# Substitutions in an antibody Fv against a histidine-containing phosphotransfer protein

The target was a histidine-containing phosphotransfer protein from Fagales: MGQFMQLEQLEDKDNPNFLETLFSLYFDDAPKVIATIEQILMPSEEVLVDFNKLDIKLHRLKGSSASVGANKVLKSVNKALESCKKGDVEGCKAEVEILKEDYNALKNRLQAYLQVSTLSSKCIRTHRKYSG

The starting Fv, numbered sequentially along each chain, was: VH: EVQLQQSGAELVRPGALVKLSCKASGFSITDSLMHWVKQRPEQGLEWIGWIDPEEGHTIYDPRFRGKASITADTSSNTAYLQLSSLTSEDAAVYYCATAIHPFGLAFGYWGQGTTLTVSA VL: DIQMTQSPSSLFASLGGKVTITCKASQDVEEYVAWFQHKPGKGPRLLIHYSSIRAPGIPSRFSGSGSGRDYSFSISNLEPEDIATYYCLQDEDGSTFGGGTKLEIK

Computed backbone of the complex, before any changes:
Amino acid sequence: MGQFMQLEQLEDKDNPNFLETLFSLYFDDAPKVIATIEQILMPSEEVLVDFNKLDIKLHRLKGSSASVGANKVLKSVNKALESCKKGDVEGCKAEVEILKEDYNALKNRLQAYLQVSTLSSKCIRTHRKYSG
Amino acid sequence: EVQLQQSGAELVRPGALVKLSCKASGFSITDSLMHWVKQRPEQGLEWIGWIDPEEGHTIYDPRFRGKASITADTSSNTAYLQLSSLTSEDAAVYYCATAIHPFGLAFGYWGQGTTLTVSA
Amino acid sequence: DIQMTQSPSSLFASLGGKVTITCKASQDVEEYVAWFQHKPGKGPRLLIHYSSIRAPGIPSRFSGSGSGRDYSFSISNLEPEDIATYYCLQDEDGSTFGGGTKLEIK
């Protein structure tokens, strides 16, 4: 909630479409990062999971999710990082499935909200729909 | 307002150890990655590594493994860079940086830099 | 280890003109490229991130583009305050700065 209000203030100063740009970047980038994470977690008999690369990608998703206040996604990312530190492939896979569901729910809510804000004042689009 | 305040200039002897600090204000370091960057005179910027202060995870550029150790103290909202076995190659300006602005992109805010001098 | 080859290393331009700086990555960096301005005695300043998105408060005369391995950064309508060294950075896998471009205006 506090970070969302700070983001709104940035939009009012120098970047009038800042929130829309921010969420558009997140919705473009997050599926790419998630797909990479899934590929890392699908080893063959001759290729083991690269936990260092997995850690890097999970931290990227963590940063972008925190920046947009995607708290449910962020919670699952943090749990996946805990499993990654332990080398727990199945734990990572389970949390990745949960974060994908939360990501899709967020995307659906915010796309509908942003379409309404195109017809309404900016303050309507910043209310409460974000917190899930 | 977001601010990164770095510790003052250091003059150290070869072979010594130094610990540089970067105190954040206007945000919690647990909400971001904290990066360290080296700049030698007449040379460009070199990324050293980052820390996730919430979990204590670190990643280093291979050139700095064994040289650099990045830590954080969340209670004082401060990140640290420790450099060991100092040589003349370590004399540089060191910056901390973070990405707390939207989308989590790195290096949105920078500290003012800390000059490290290594002399006999 | 991803290399960023930045060109040119130095550049002279006229006030009001336009300059373009390039960075070539050693592998696909998926648009995770940023551009920075650095002046002596100050910390670097983020100008462009995600290849083409201006940071808050950055004027539209700064622009970036590119994909895959090939990235460009341009400054139009050059002003005296644009005298600086400019760096690209990839952060797809770790972080790697380009070698820098020193811009002088005459």
């Amino acid at each position: 909630m506090g970070q969302f209000m700070q983001l709104e203030q940035l939009e009012d100063k120098d970047n009038p479409n800042f929130l829309e740009t921010l969420f558009s970047l997140y919705f473009d980038d997050a599926p790419k990062v998630i797909a990479t994470i899934e590929q890392i977690l699908m080893p063959s008999e001759e290729v083991l999971v690269d936990f260092n690369k997995l850690d890097i990608k999970l931290h990227r998703l963590k940063g972008s999710s925190a920046s947009v206040g995607a708290n449910k996604v962020l919670k699952s990312v943090n749990k996946a990082l805990e499993s990654c530190k332990k080398g727990d492939v199945e734990g990572c896979k389970a949390e990745v499935e949960i974060l994908k569901e939360d990501y899709n729910a967020l995307k659906n809510r915010l796309q509908a909200y942003l379409q309404v804000s195109t017809l309404s004042s900016k303050c309507i689009r910043t209310h409460r729909k974000y917190s899930g | 307002e977001v601010q990164l305040q770095q510790s003052g200039a250091e003059l150290v002897r070869p072979g010594a150890l130094v610990k540089l600090s970067c105190k954040a204000s206007g945000f919690s370091i647990t909400d971001s990655l904290m990066h360290w960057v080296k700049q030698r005179p007449e040379q460009g910027l070199e990324w050293i590594g980052w820390i996730d202060p919430e979990e204590g995870h670190t990643i280093y550029d291979p050139r700095f493994r064994g040289k650099a150790s990045i830590t954080a103290d969340t209670s004082s909202n401060t990140a640290y860079l420790q450099l060991s076995s100092l040589t003349s190659e370590d004399a540089a300006v060191y910056y901390c940086a973070t990405a707390i602005h939207p989308f989590g992109l790195a290096f949105g805010y920078w500290g003012q830099g800390t000059t490290l001098t290594v002399s006999a | 280890d991803i290399q960023m080859t930045q060109s040119p290393s130095s550049l002279f331009a006229s006030l009001g003109g336009k300059v373009t700086i390039t960075c070539k990555a050693s592998q696909d960096v998926e648009e995770y490229v940023a551009w920075f301005q650095h002046k002596p005695g100050k910390g670097p300043r983020l100008l462009i991130h995600y290849s083409s998105i201006r940071a808050p408060g950055i004027p539209s005369r700064f622009s970036g583009s590119g994909s895959g391995r090939d990235y460009s950064f341009s400054i139009s309508n050059l002003e005296p305050e644009d005298i600086a060294t400019y760096y690209c950075l990839q952060d797809e896998d770790g972080s790697t700065f380009g070698g820098g471009t020193k811009l002088e205006i005459k």

All structures and effects on binding were computed rather than measured, and may be mistaken.

## The surface around target H59 and K57

The first trial made the heavy-chain substitution D52→E in CDR-H2. The aspartate lay against target H59, hydrogen-bonded to it, and formed a salt bridge with target K62. Once this variant was considered, binding was expected to fall far below that of the starting design, which remained the incumbent. The complex could not be modelled reliably. Since the charge was conserved, the extra methylene probably displaced a carboxylate that had served both partners.

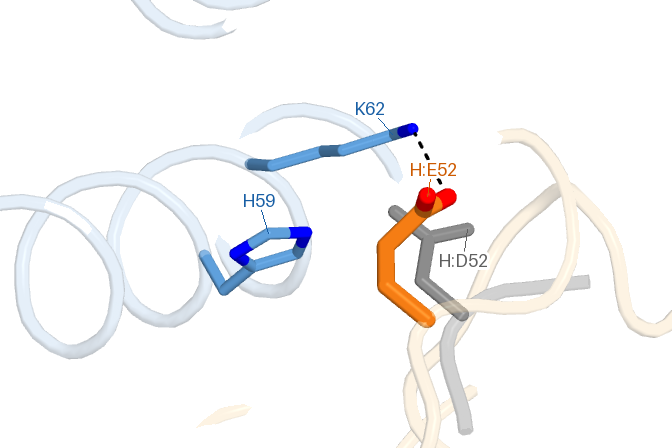
Heavy-chain D52→E is shown with target H59 and K62, the old side chain in gray, the new in orange and the target residues in blue. These views use one predicted model apiece and draw its polar contacts as dashes; the text counts only contacts that most of the models share.

The second trial, heavy-chain L33→H in CDR-H1, replaced a leucine that only grazed target H59. Following this substitution, the target was predicted to be bound far worse than by the incumbent. No dependable binding mode emerged, although a rigid, polar ring may have fitted poorly in a space suited to leucine.

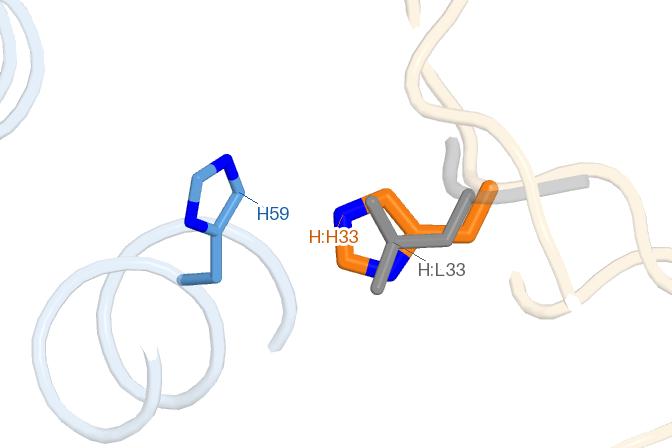
Heavy-chain L33→H is shown beside target H59.

The third trial made light-chain E92→D in CDR-L3, where the glutamate formed a salt bridge with target K57. With aspartate in place, predicted binding was stronger, and the variant became the incumbent. The salt bridge persisted and was joined by a backbone hydrogen bond to the same lysine, while heavy-chain I59 settled against target I56. The shorter acid plausibly let the loop approach more closely without giving up its charge pair.

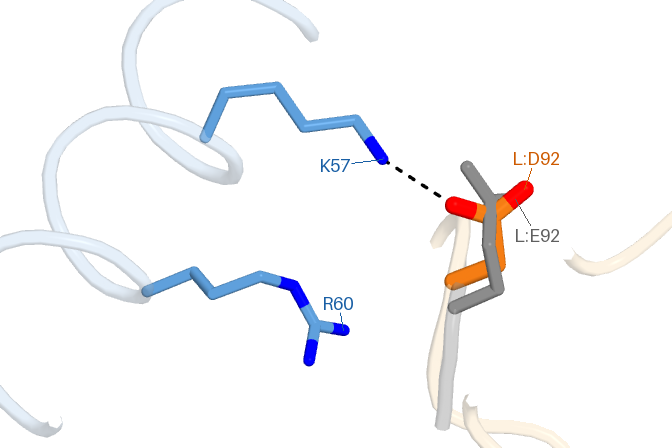
Light-chain E92→D is shown with target K57 and R60.

## CDR-H3 and the loops facing target K57 to K62

The fourth trial, heavy-chain L105→G in CDR-H3, removed a side chain that rested on target R60. In the glycine variant, binding was expected to decrease relative to the incumbent, so leucine was kept. Glycine made no lasting contact with the target. Heavy-chain I59 also lost its packing against target I56, and heavy-chain E55 moved away from the like-charged target D55. These distant changes suggested that bulk at this position helped to seat the heavy chain.

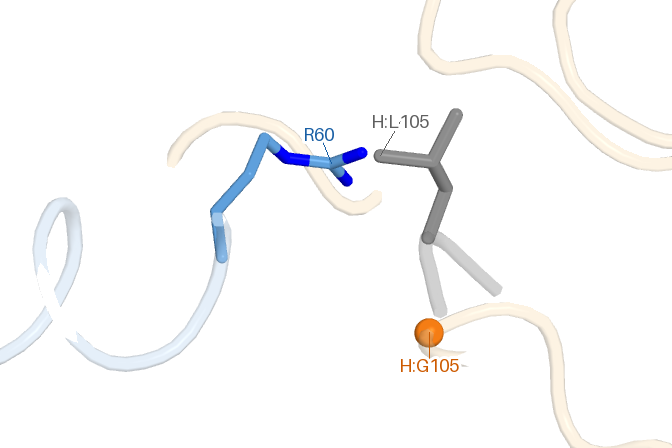
Heavy-chain L105→G is shown next to target R60.

The fifth trial combined heavy-chain W50→Q, D52→N and F103→S. The tryptophan and aspartate both met target H59, the aspartate also paired with target K62, and the phenylalanine lay against target L22 and L25. Following these substitutions, the target was predicted to be bound far worse than by the incumbent. The variant had no credible docked structure. Losing aromatic surface and a negative charge together could account for this, but the individual effects were inseparable.

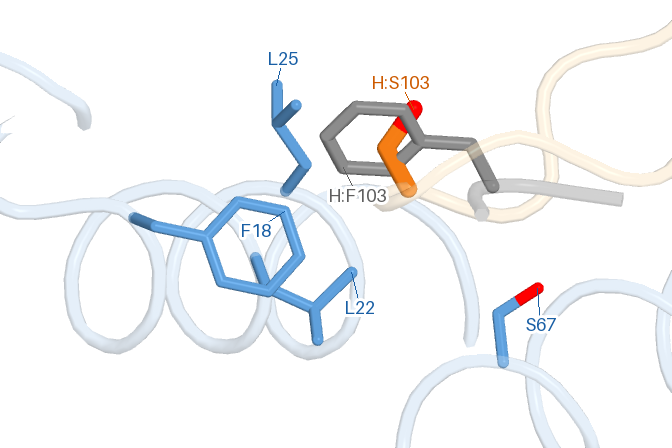
Heavy-chain F103→S is shown among target F18, L22, L25 and S67.

The sixth trial made light-chain D92→Y, replacing the aspartate that held target K57 through a salt bridge and a backbone hydrogen bond. With tyrosine in place, computed binding was far weaker than for the incumbent, and the Fv could not be positioned with confidence. Both acids had paired with the lysine, so this site probably favored a negative charge and had little room for a ring.

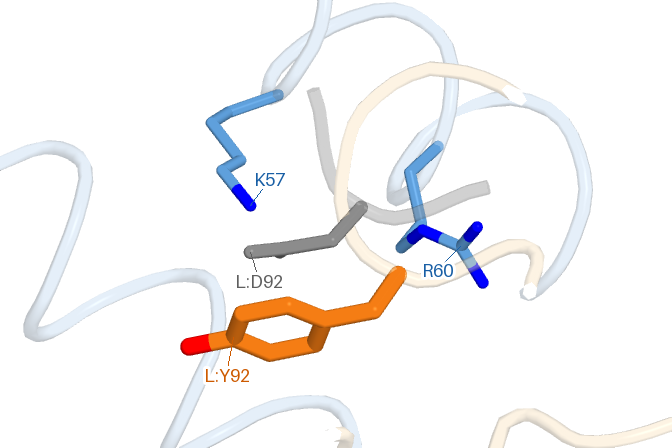
Light-chain D92→Y is shown with target K57 and R60.

The seventh trial joined heavy-chain D52→S and F103→L with light-chain Y50→L. The aspartate had engaged target H59 and K62, the phenylalanine target L22 and L25, and the CDR-L2 tyrosine target L25 and D29. Once all three were included, binding was expected to drop far below that of the incumbent. No trustworthy new contacts could be assigned. The leucines may have been poor stand-ins for flat rings, but loss of the acid alone might have been enough.

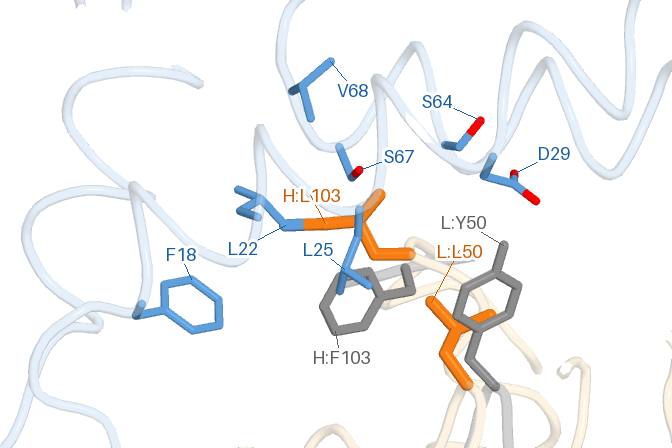
Heavy-chain F103→L and light-chain Y50→L are shown with target F18, L22, L25, D29, S64, S67 and V68.

The eighth trial, heavy-chain L33→E, altered a leucine that by then packed against target H59. Following this change, the target was predicted to be bound far worse than by the incumbent, and the geometry of the complex was unresolved. Taken with the histidine variant, this suggested that the position preferred a nonpolar side chain.

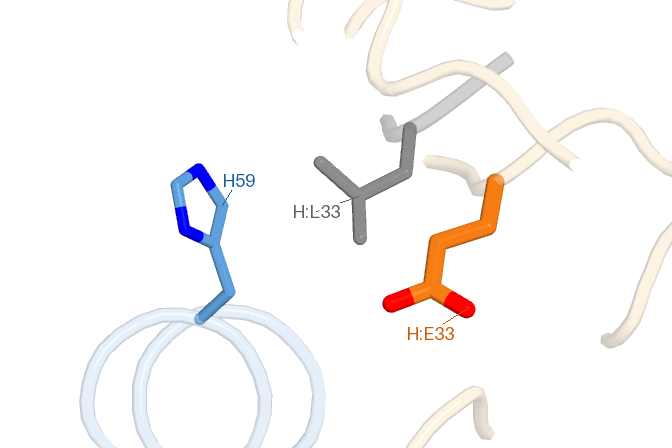
Heavy-chain L33→E is shown beside target H59.

The ninth trial combined heavy-chain L33→S and E55→I with light-chain Y32→R. The leucine touched target H59. The glutamate lay against target L81, near target D55, and made a backbone hydrogen bond to target K85. The CDR-L1 tyrosine hydrogen-bonded to target D29 and packed against it and target R60. With these substitutions in place, predicted binding was far weaker, and the incumbent stood. No reliable structure resulted. Serine fitted the pattern of polar replacements for this leucine, and arginine may have been repelled by target R60, but neither effect was isolated.

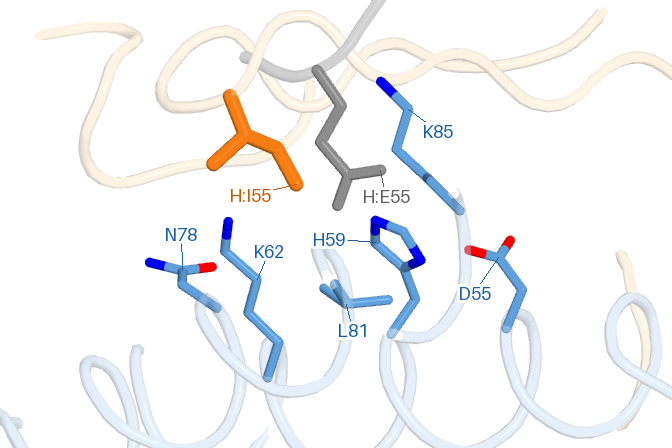
Heavy-chain E55→I is shown with target D55, H59, K62, N78, L81 and K85.

## The CDR-H3 tip and the light-chain loops

The tenth trial made heavy-chain G104→Y, at a glycine that only brushed target G63 and S67. Once the tyrosine variant was considered, binding was expected to increase, and it became the incumbent. The new residue made the same marginal contacts, which left the gain unexplained. One possibility was that replacing glycine restricted the loop to a more useful shape.

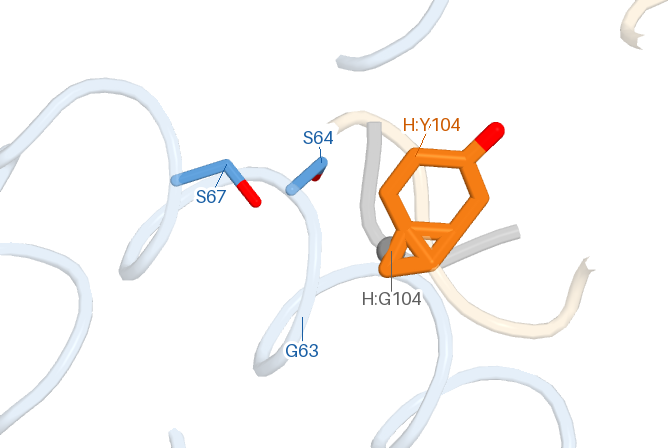
Heavy-chain G104→Y is shown near target G63, S64 and S67.

The eleventh trial combined heavy-chain Y104→F with light-chain Y50→F and D92→P. The heavy-chain tyrosine skimmed target G63 and S67, and the aspartate held target K57. The light-chain tyrosine lay on target L25 and D29 and hydrogen-bonded to target D28 and K32. Following these substitutions, the target was predicted to be bound far worse than by the incumbent. No convincing arrangement was found. The missing hydroxyls, the lost charge and the constrained proline backbone could each have contributed.

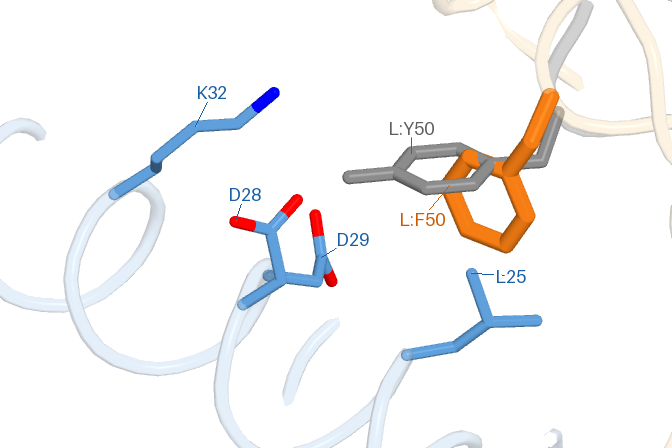
Light-chain Y50→F is shown with target L25, D28, D29 and K32, with the variant laid onto the earlier design's pose.

The twelfth trial, light-chain D91→I, replaced an aspartate that held target R60 by both a salt bridge and a backbone hydrogen bond. With isoleucine in place, modelled binding was weaker than for the incumbent, so aspartate stayed. The backbone bond survived, and light-chain D92 gained one to the same arginine. However, the salt bridge was gone, as was the hydrogen bond from light-chain Y50 to target D28. Backbone bonding apparently could not replace the charge pair.

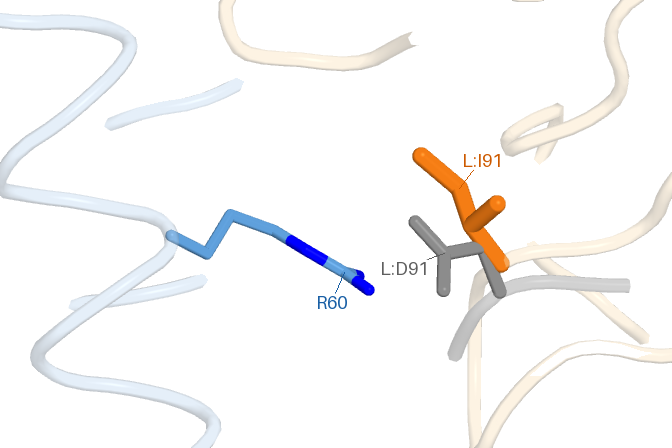
Light-chain D91→I is shown beside target R60.

The thirteenth trial made light-chain D93→Y, where the aspartate scarcely reached target I56. For this variant, binding was expected to increase relative to the incumbent, and the tyrosine was carried forward. It packed against target K53, I56 and K57. Unlike the two acids preceding it in CDR-L3, this aspartate had no salt bridge to lose, and a ring probably made better use of the isoleucine and the hydrocarbon stems of the lysines.

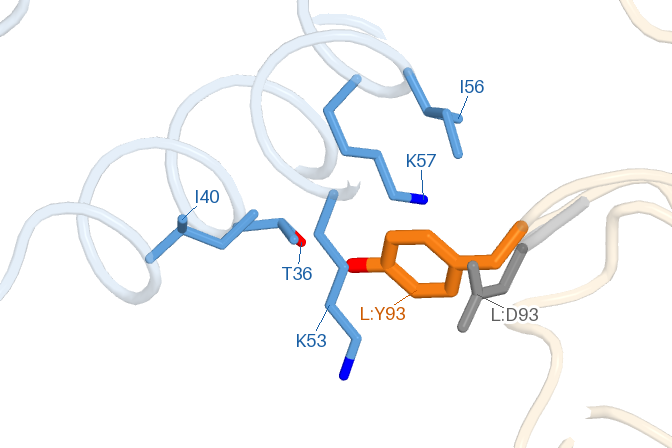
Light-chain D93→Y is shown with target T36, I40, K53, I56 and K57.

The fourteenth trial, heavy-chain L105→I, changed a leucine that no longer had a persistent contact with the target. Following this substitution, the target was predicted to be bound about as well as by the incumbent, which was retained. Isoleucine made no lasting contact either. Set beside the glycine result, this suggested a supporting role that either aliphatic side chain could fill.

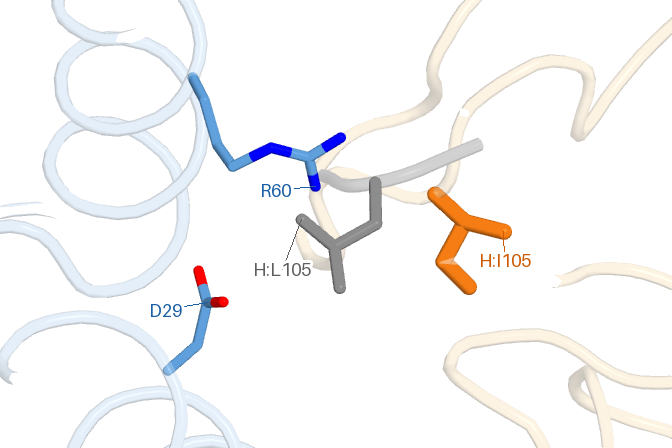
Heavy-chain L105→I is shown with target D29 and R60.

## The margins of the interface

The fifteenth trial combined heavy-chain H57→D and P102→T with light-chain G94→Y. The histidine lay against target D55 and hydrogen-bonded to it, the proline then had no stable target contact, and the glycine just reached target I56. With all three in place, predicted binding was stronger, and the variant became the incumbent.

The new tyrosine hydrogen-bonded to target N52 and covered target I56, while the threonine met target F18 and L22. The aspartate lay against target K85 but close to the like charge of target D55. Elsewhere, heavy-chain E55 gained a backbone hydrogen bond to target K85, and light-chain E30 a salt bridge to target K32. Heavy-chain H101 lost its packing against target S67, as did light-chain Y93 against target K57. The added contacts presumably outweighed these costs, although no single substitution could be credited.

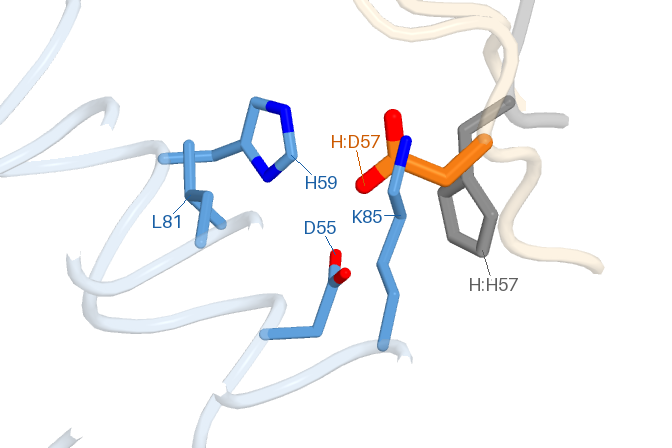
Heavy-chain H57→D is shown with target D55, H59, L81 and K85.

The sixteenth trial made light-chain E30→G in CDR-L1, where the glutamate held target K32 by a salt bridge and a backbone hydrogen bond. Once this variant was considered, binding was expected to stay roughly level with the incumbent, and glutamate was kept. Glycine preserved only the backbone bond. Light-chain Y50 gained packing against target D29, light-chain E31 approached the like-charged target D28, and heavy-chain Y104 lost a contact it had by then acquired with target L22. The salt bridge either contributed little or was offset by these rearrangements.

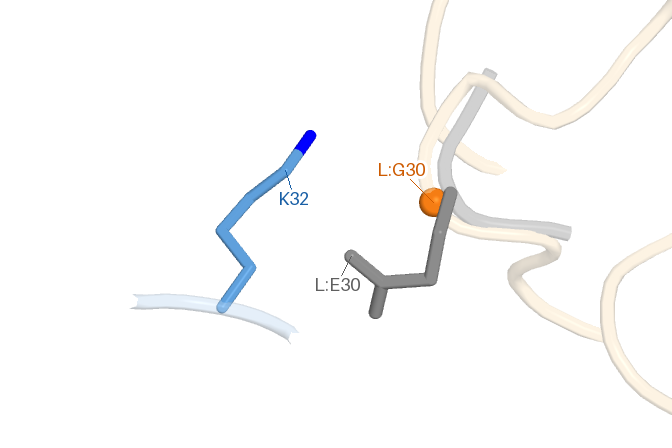
Light-chain E30→G is shown beside target K32.

## The interface as a whole

The best design came from the fifteenth trial and was predicted to bind far better than the start, with a confidently modelled interface. It carried heavy-chain H57→D, P102→T and G104→Y, and light-chain E92→D, D93→Y and G94→Y.

Its sequence was: VH: EVQLQQSGAELVRPGALVKLSCKASGFSITDSLMHWVKQRPEQGLEWIGWIDPEEGDTIYDPRFRGKASITADTSSNTAYLQLSSLTSEDAAVYYCATAIHTFYLAFGYWGQGTTLTVSA VL: DIQMTQSPSSLFASLGGKVTITCKASQDVEEYVAWFQHKPGKGPRLLIHYSSIRAPGIPSRFSGSGSGRDYSFSISNLEPEDIATYYCLQDDYYSTFGGGTKLEIK

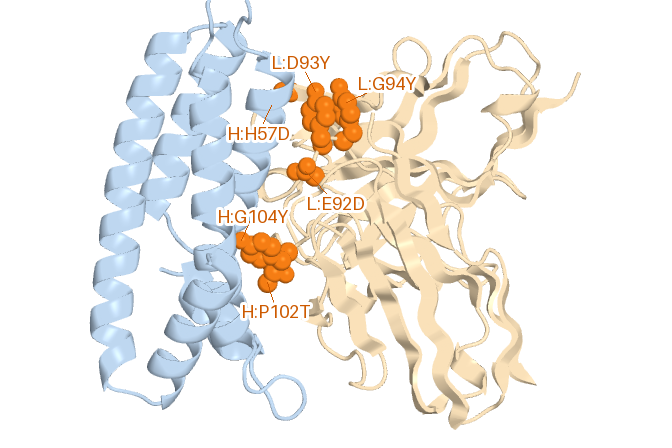
The whole final complex is shown with the target in pale blue, the binder in pale orange and the side chains that differ from the start as orange spheres.

The predictions favored short acids facing the target's basic helix: heavy-chain D52 for target H59 and K62, light-chain D91 for target R60, and light-chain D92 for target K57. They also favored leucine at heavy-chain position 33, aliphatic bulk at heavy-chain position 105, and tyrosine at light-chain position 93 and heavy-chain position 104. In the best design, heavy-chain Y104 lay against target L22, L25, Y26 and S64 and hydrogen-bonded to the backbone of target L25, while heavy-chain F103 covered target G63 and S64. That phenylalanine, heavy-chain W50 and light-chain Y32, Y50 and Y94 supplied further aromatic contacts, although they were varied only in combination.

The predictions argued against lengthening or neutralizing the central acids, placing polar residues at heavy-chain position 33, or reducing heavy-chain position 105 to glycine. They favored keeping the central charge pairs and adding tyrosines where a loop had only grazed the target.